Reading a nanobody interface on a bacterial response regulator, round by round

A greasy isoleucine sits on a helix of this target with charged neighbours on either side: an arginine next to it along the chain, and a glutamate a few residues further on. Any binder landing here has to satisfy oil and charge at once. A short polar loop nearby, leading into another helix, makes up much of the rest of the site.

The target is a response regulator transcription factor from the Terrabacteria group, and the sequence shown may be only one of its domains. The binder is a nanobody, a single antibody domain that grips mainly through three loops, CDR1, CDR2 and CDR3. The structures and binding outcomes here are all computed from models of the two partners together, and none is measured.

Target sequence: MMPQVFPELTDREREILNLIAQGYNNSDIAHRLVLSLKTVANHVSNIFSKLQVADRAQAIIRAREAGLGKE

Starting nanobody: QVQLVESGGGLVQAGGSLRLACIASGRTSSIAIVAWFRQAPGKEREFVAAIYWSGGSSYYGESVKGRFTISRDNAKNTVYLQMNRLKPEDTAVYFCAAVTPDLDSSDPDRYNFFWGQGTQVTVSS

In silico complex, binder last:
């Protein structure tokens, strides 16, 4: 069995990271997943902390490195 | 809007060295990160290395650490990938990529991802 990428993330966090990797902002993510903007922002903060990334650009690269961002 | 053009690919013997260049044009001051990825036939695209456009901090994929060096020449808007101790498994099309804020959006958290066209690197045994 191949290990799941970023096993420290929840399924919801991984779903959000996949959208971040596609370049979507928090508002787009909130609309797409039917969540409040506040909820998305909290998830994004937790994702960045868990990935130990400094900014959104680095998060995008890290996610694409792992194969996320493909639709 | 950013355009990327790769150069420096070619055929090299195992153990040899090659230097790739990624020349950026357009609104290059907006670039946040430039990265190199590679794709061998029949395989998924693999991360190689990345460098921040400002500040120059860099990081590498595990398979290339210690052998490859990414650098930036600010005067030439060019990012280089110095590849040393090349192995046949380094054979791939190498793509540079840029992560930039979307300048046409009112939201600062929206980003675009631009790819170059790729340059072939072939390492013979």
């Amino acid at each position: 069995m191949m290990p799941q990428v970023f096993p420290e993330l929840t399924d919801r966090e991984r779903e959000i990271l996949n959208l971040i990797a596609q370049g979507y902002n928090n508002s787009d993510i909130a609309h797409r997943l039917v969540l409040s903007l506040k909820t998305v922002a909290n998830h994004v903060s937790n994702i960045f902390s868990k990935l130990q990334v400094a900014d959104r650009a680095q998060a995008i690269i890290r996610a694409r490195e792992a194969g996320l961002g493909k639709e | 809007q950013v355009q990327l053009v790769e150069s420096g690919g070619g055929l090299v013997q195992a153990g040899g060295s090659l230097r790739l260049a990624c020349i950026a044009s357009g609104r290059t001051s907006s670039i946040a990160i430039v990265a190199w990825f590679r794709q061998a036939p029949g395989k998924e695209r693999e991360f190689v290395a990345a460098i921040y456009w400002s500040g120059g901090s860099s990081y590498y994929g595990e398979s290339v650490k210690g052998r490859f060096t990414i650098s930036r020449d600010n005067a030439k808007n060019t990012v280089y990938l110095q590849m040393n101790r090349l192995k046949p498994e380094d054979t791939a099309v190498y793509f540079c990529a840029a992560v930039t804020p979307d300048l046409d959006s009112s939201d600062p958290d929206r980003y675009n991802f631009f790819w170059g066209q790729g340059t072939q690197v072939t390492v013979s045994s």

Numbering runs straight along each chain, not by an antibody scheme. The isoleucine is the target's Ile61, its charged neighbours are Arg62 and Glu65, and the polar loop includes Gly23 and Asn25. In the starting model, the binder's Ile33, Tyr59 and Val99 touch Ile61, its Arg110 forms a salt bridge with the target's Asp28, and its Glu44 forms one with the target's Lys70. Each round makes two changes to the best design so far.

Round 1. What is the binding consequence of p.Ile33Leu with p.Asn112Asp for the target?
Prediction: reduced binding, by a large margin, so the starting design stays. Ile33, in CDR1, rests on the target's Ala57, Gln58 and Ile61, while Asn112, in CDR3, has no steady contact. With both changed, the model finds no dependable placement. Leucine is as greasy as isoleucine but shaped differently, which may matter in a snug spot; the pair can't say which change does the harm.

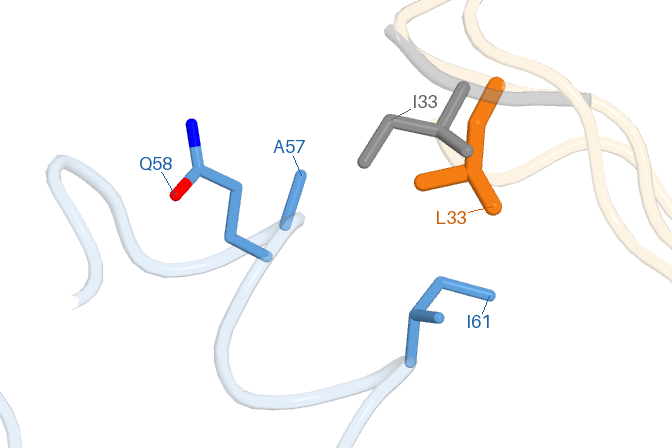
Close-up of p.Ile33Leu near the target's Ala57, Gln58 and Ile61, with the old side chain gray, the new one orange and the target's residues blue. Dashes in these pictures mark polar contacts in a single prediction; a bond that most other predictions lack is treated as absent in the text.

Round 2. Is binding to the target enhanced by p.Tyr52Leu with p.Asp107Ser?
Prediction: yes, enhanced, and this becomes the best design so far. In CDR2, Tyr52 hydrogen-bonds to the target's Asp55 and Gln58; Leu52 gives that up and lies against Gln58 and Ile61. In CDR3, Asp107 loses its hydrogen bond to Asn25, and Ser107 only grazes that residue. A likely reason is that greasy leucine suits Ile61 better than the polar contacts it replaces, though the two changes aren't separated.

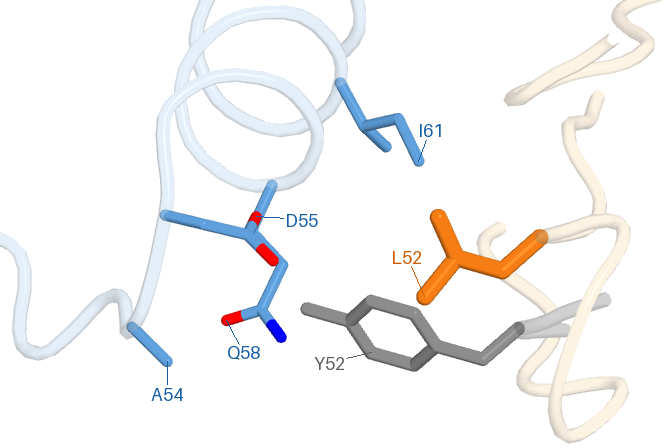
Close-up of p.Tyr52Leu near the target's Ala54, Asp55, Gln58 and Ile61.

Round 3. Should p.Tyr111Leu with p.Phe113Leu be considered a downgrade from the best design so far?
Prediction: yes, a large downgrade, and it is dropped. Both residues are in CDR3. Tyr111 pairs backbone to backbone with the target's Gly23 and covers Arg56 and Ile60; Phe113 covers Gln22 and Arg64. With two leucines the model loses its footing. Leucine is greasy but smaller and has no ring, so greasiness alone is probably not enough across these two positions.

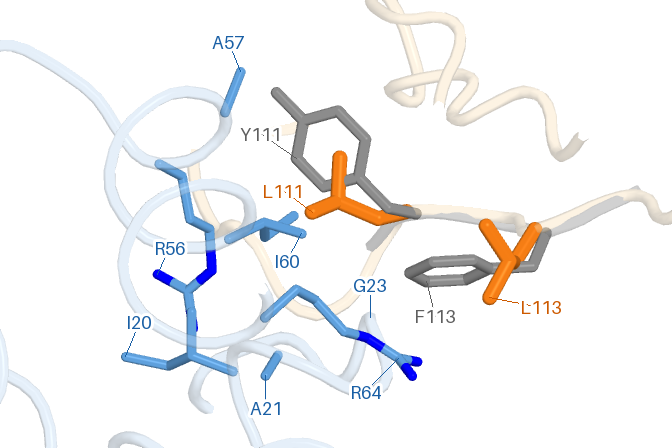
Close-up of p.Tyr111Leu and p.Phe113Leu, laid onto the earlier design's pose, near the target's Gly23, Arg56, Ile60 and Arg64.

Round 4. Would ordering p.Ser106Asp with p.Ser107Asp give a better binder than the one in hand?
Prediction: no, a much worse binder, so the best design so far stands. Asp106, in CDR3, touches nothing steadily, just as Ser106 did. Its neighbour Asp107 regains a hydrogen bond to the target's Asn25, where Ser107 had only a glancing touch. Phe113 loses its contact with Gln22. These contacts don't explain so large a predicted drop.

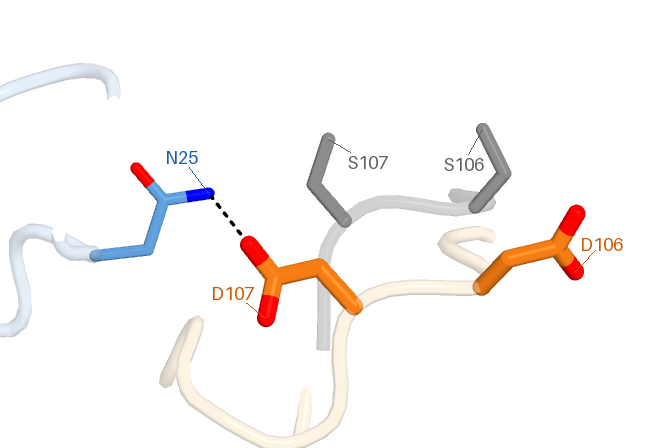
Close-up of p.Ser107Asp and p.Ser106Asp near the target's Asn25.

Round 5. A supervisor wants this checked: is the version with p.Pro108Asp and p.Asp109Ile a better binder than the best design so far?
Prediction: yes, it's the better binder, and it is carried forward. In CDR3, Pro108 merely brushes the target's Asn25. Asp108 bonds to Asn25 through its own backbone, while its side chain hydrogen-bonds to the backbone of Asn26 and Ser27 and to Ser27 itself. Next door, Asp109 rested on Arg56, and Ile109 makes only light contact there and with Asn25. The likely gain is a short, charged side chain meeting a polar stretch of target, but the pair is untested apart.

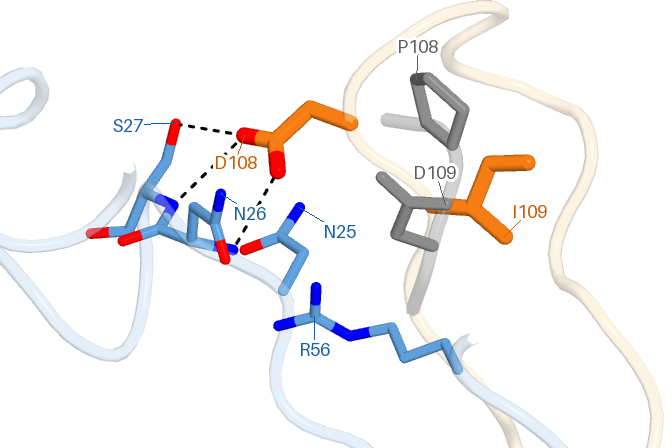
Close-up of p.Pro108Asp and p.Asp109Ile near the target's Asn25, Asn26, Ser27 and Arg56.

Round 6. Does p.Ala50Phe with p.Ile109Ala weaken or strengthen the binder's association with the target?
Prediction: it weakens it, so the change is not kept. Phe50, in CDR2, still touches the target's Ile61, as Ala50 did, and Ala109, in CDR3, keeps the same light contacts as Ile109. But Leu52 and Tyr59 both lose Ile61, and Phe47 loses Arg64. Some contacts with Gln58 and Ile60 appear in exchange. A bulky phenylalanine may be crowding its neighbours off Ile61.

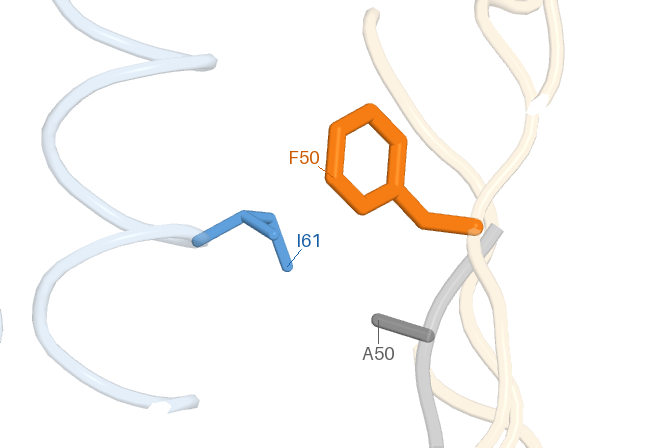
Close-up of p.Ala50Phe near the target's Ile61.

Round 7. What does p.Asp108Tyr with p.Phe113Ile do to binding?
Prediction: it reduces it, by a large margin, and the best design so far remains. Both positions are in CDR3. Asp108 holds its hydrogen bonds around Asn25, Asn26 and Ser27 of the target, and Phe113 covers Gln22 and Arg64. After the changes no reliable arrangement emerges. Tyrosine is much larger than aspartate and uncharged, a plausible mismatch for that polar stretch, but the loss of Phe113 could matter as much.

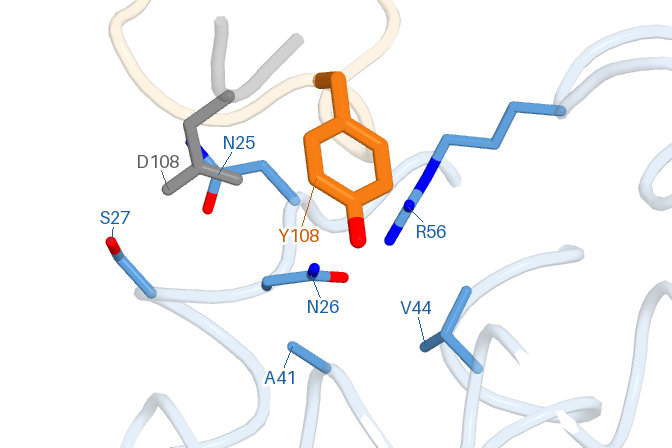
Close-up of p.Asp108Tyr, laid onto the earlier design's pose, near the target's Asn25, Asn26, Ser27 and Arg56.

Round 8. Is binding enhanced by p.Leu52Phe with p.Tyr59Arg?
Prediction: yes, enhanced, and this is the new best design so far. In CDR2, Leu52 touches only the target's Ile61, while Phe52 spreads over Ala57, Gln58 and Ile61. Also in CDR2, Arg59 keeps Tyr59's contact with Ile61 and forms a salt bridge with Glu65, though it sits close to the like-charged Arg62. The framework's Phe47 now reaches Ile61 too. Broader greasy cover plus an opposite charge for Glu65 probably explains the gain, in shares that can't be divided.

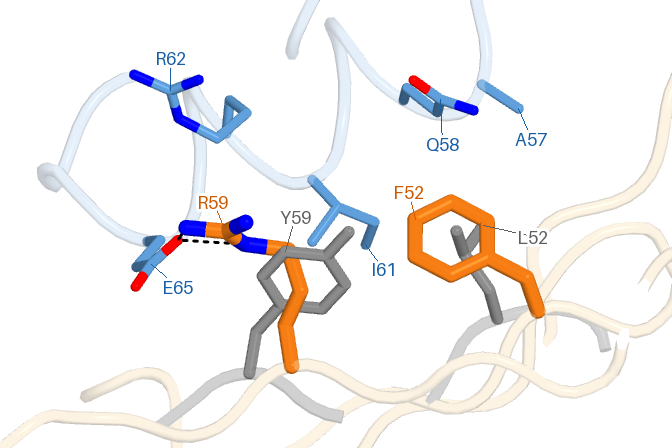
Close-up of p.Tyr59Arg and p.Leu52Phe near the target's Ala57, Gln58, Ile61, Arg62 and Glu65.

Round 9. Is p.Tyr111Phe with p.Phe113Ser a downgrade from the best design so far?
Prediction: yes, a large downgrade, and it goes no further. The nanobody shifts to a different pose. In CDR3, Tyr111 had paired with the target's Gly23 and covered Arg56, Ala57 and Ile60; Phe111 lies on Gln58, Ile61 and Arg62. Ser113 hydrogen-bonds to Asp55 and Gln58, where Phe113 had covered Gln22 and Arg64. Swapping a large greasy ring for small, polar serine may have freed the loop to move.

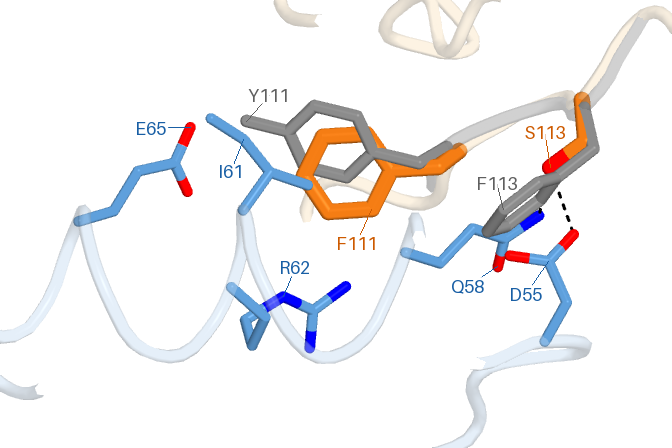
Close-up of p.Tyr111Phe and p.Phe113Ser, with the old binder laid onto the new pose, near the target's Asp55, Gln58, Ile61, Arg62 and Glu65.

Round 10. Would ordering p.Arg59Asn with p.Phe113Tyr give a better binder?
Prediction: no, a much worse binder, so nothing changes. Arg59, in CDR2, bridges to the target's Glu65, and Phe113, in CDR3, covers Gln22 and Arg64. The changed design has no trustworthy pose. Asparagine carries no charge, so it can't replace the salt bridge; whether tyrosine's added hydroxyl also hurts is unclear.

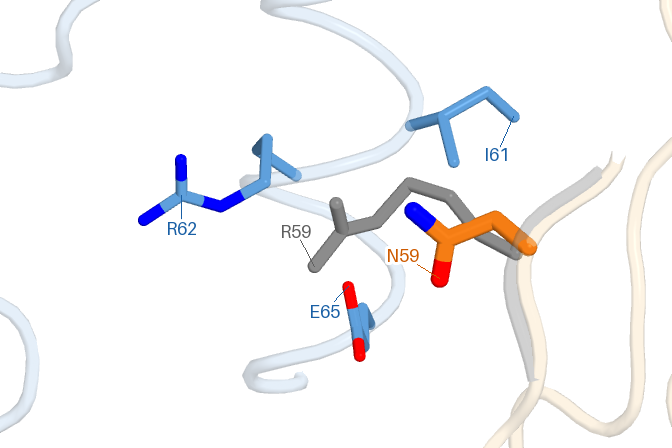
Close-up of p.Arg59Asn, laid onto the earlier design's pose, near the target's Ile61, Arg62 and Glu65.

Round 11. Another check for the supervisor: is the version with p.Ile33Phe and p.Phe113Leu the better binder?
Prediction: no, it's a much poorer binder, and the best design so far is kept. Ile33, in CDR1, rests on the target's Ala57 and Ile61; Phe113, in CDR3, covers Gln22 and Arg64. The model can't settle the new pair. Phenylalanine may be too big for the space at 33, while leucine fills less at 113.

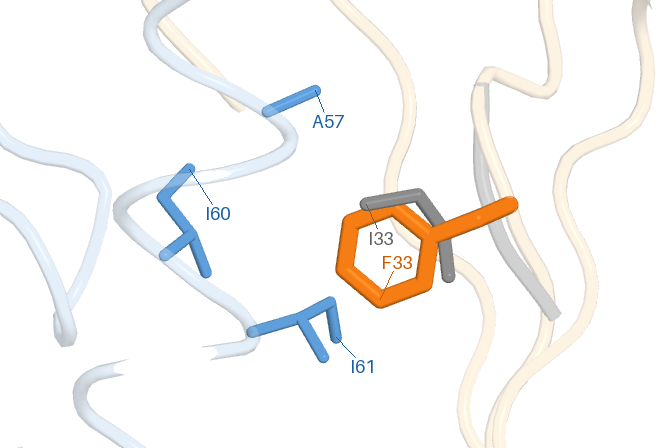
Close-up of p.Ile33Phe, laid onto the earlier design's pose, near the target's Ala57, Ile60 and Ile61.

Round 12. Does p.Arg59Lys with p.Phe113Trp weaken or strengthen the association?
Prediction: it weakens it greatly, so the pair is set aside. In CDR2, Lys59 keeps its touch on the target's Ile61 but loses the salt bridge to Glu65, despite having the same charge as arginine. In CDR3, Trp113 gains hydrogen bonds to the backbone of Ala21 and Gln22 and covers Ile60 and Arg64. The lost salt bridge may contribute, but the contacts don't fully account for the size of the fall.

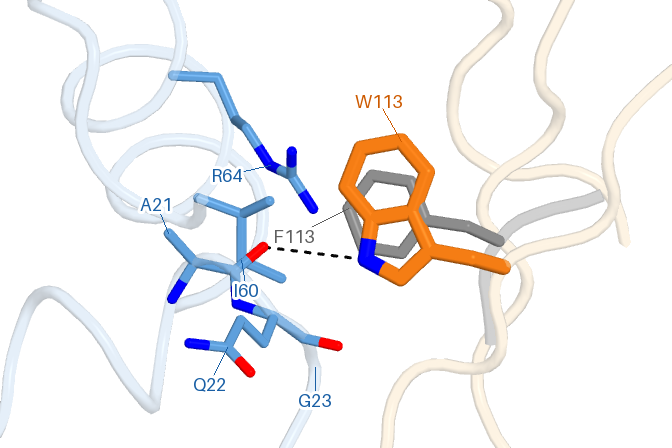
Close-up of p.Phe113Trp near the target's Ala21, Gln22, Gly23, Ile60 and Arg64.

Round 13. What is the consequence of p.Asp108Tyr with p.Tyr111Lys for binding?
Prediction: reduced binding, again by a large margin, and the best design so far holds. Both changes fall in CDR3. Asp108 supplies the hydrogen bonds to the target's Asn26 and Ser27, and Tyr111 covers Arg56, Ala57 and Ile60. No convincing pose replaces them. Lysine would bring a positive charge towards Arg56, a likely clash of like charges, though Tyr108 may be equally to blame.

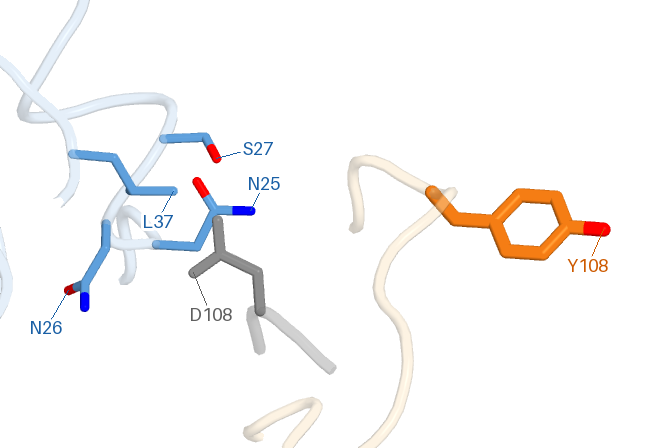
Close-up of p.Asp108Tyr, laid onto the earlier design's pose, near the target's Asn25, Asn26, Ser27 and Leu37.

Round 14. Is binding enhanced by p.Ile33Met with p.Phe113Gln?
Prediction: no, strongly diminished, and the change is left out. Ile33, in CDR1, had the target's Ala57 and Ile61, and Phe113, in CDR3, had Gln22 and Arg64; the new pair gives no dependable model. Glutamine is polar and has no ring, so it probably covers that second patch poorly. Methionine's part can't be isolated.

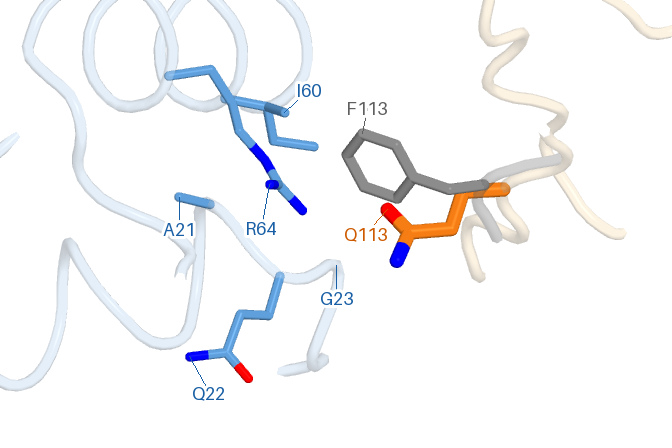
Close-up of p.Phe113Gln, laid onto the earlier design's pose, near the target's Ala21, Gln22, Gly23, Ile60 and Arg64.

Round 15. Should p.Phe52Met with p.Arg110Gly be considered a downgrade?
Prediction: yes, a large one, so the best design so far is unchanged. In CDR2, Met52 keeps the target's Ile61 but drops Ala57 and Gln58. In CDR3, Arg110 had a salt bridge to Asp28; Gly110, with no side chain, only skims Gly23, Tyr24 and Asn25. Losing that charge pair is a likely cause, alongside the thinner cover at 52.

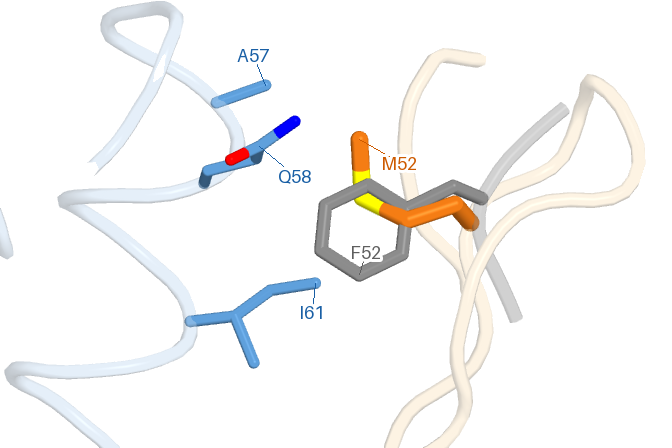
Close-up of p.Phe52Met near the target's Ala57, Gln58 and Ile61.

Round 16. Would ordering p.Phe52Ile with p.Tyr111Thr give a better binder?
Prediction: no, a much worse binder, and it is not adopted. Phe52, in CDR2, covers the target's Ala57, Gln58 and Ile61; Tyr111, in CDR3, covers Arg56, Ala57 and Ile60. The pose is no longer dependable. Both replacements are smaller and lack a ring, so the likely loss is of covered surface.

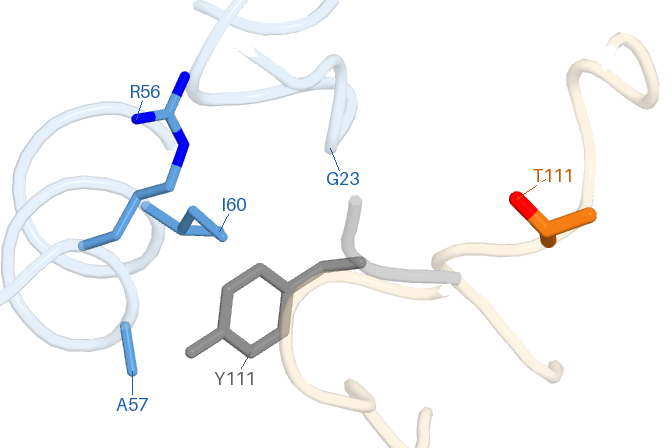
Close-up of p.Tyr111Thr, laid onto the earlier design's pose, near the target's Gly23, Arg56, Ala57 and Ile60.

Round 17. Is the version with p.Arg59Asn and p.Phe113Met a better binder than the best design so far?
Prediction: no, it's a much poorer binder, and it is dropped. In CDR2, Arg59's salt bridge to the target's Glu65 is again at stake, as is Phe113's cover of Gln22 and Arg64 in CDR3. No reliable pose forms. Uncharged asparagine can't restore the bridge, and methionine, though greasy, has no ring; the pair leaves their shares open.

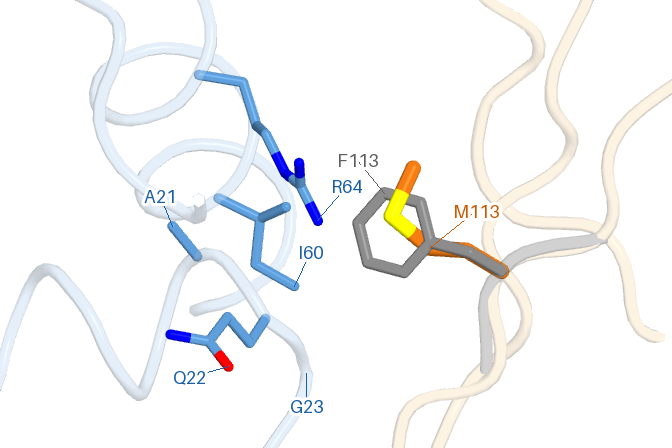
Close-up of p.Phe113Met, laid onto the earlier design's pose, near the target's Ala21, Gln22, Gly23, Ile60 and Arg64.

The overall best is the design from round 8, predicted to bind far better than the start. It differs by p.Tyr52Phe, p.Tyr59Arg, p.Asp107Ser, p.Pro108Asp and p.Asp109Ile.

Best design: QVQLVESGGGLVQAGGSLRLACIASGRTSSIAIVAWFRQAPGKEREFVAAIFWSGGSSRYGESVKGRFTISRDNAKNTVYLQMNRLKPEDTAVYFCAAVTPDLDSSSDIRYNFFWGQGTQVTVSS

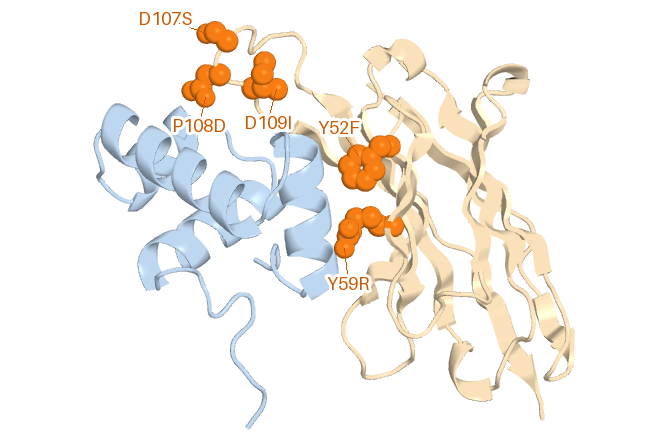
The whole final complex, with the target pale blue, the binder pale orange and the side chains that differ from the start shown as orange spheres.

What does this target want from a binder? The predictions favor a greasy centre on the target's Ile61, ringed by well-placed charges. At 52, leucine and then phenylalanine each arrive with a predicted gain, while methionine and isoleucine come with losses. At 33, isoleucine is the one to keep: leucine, phenylalanine and methionine all appear in failing pairs. At 50, small alanine looks safer than phenylalanine.

For charge, they favor arginine at 59, facing Glu65, over asparagine or lysine, and arginine at 110, facing Asp28, over glycine. At 108, aspartate suits the polar stretch from Asn25 to Ser27, and tyrosine is best avoided. Aspartates at 106 and 107 together are also best avoided, even though one of them regains a contact.

Tyrosine at 111 and phenylalanine at 113 look hard to replace. Every substitute tried, whether greasy, polar, charged or aromatic, falls in a pair with a large predicted loss. Since every round joins two changes, these lessons describe combinations more firmly than single residues, and testing the changes one at a time would sharpen them.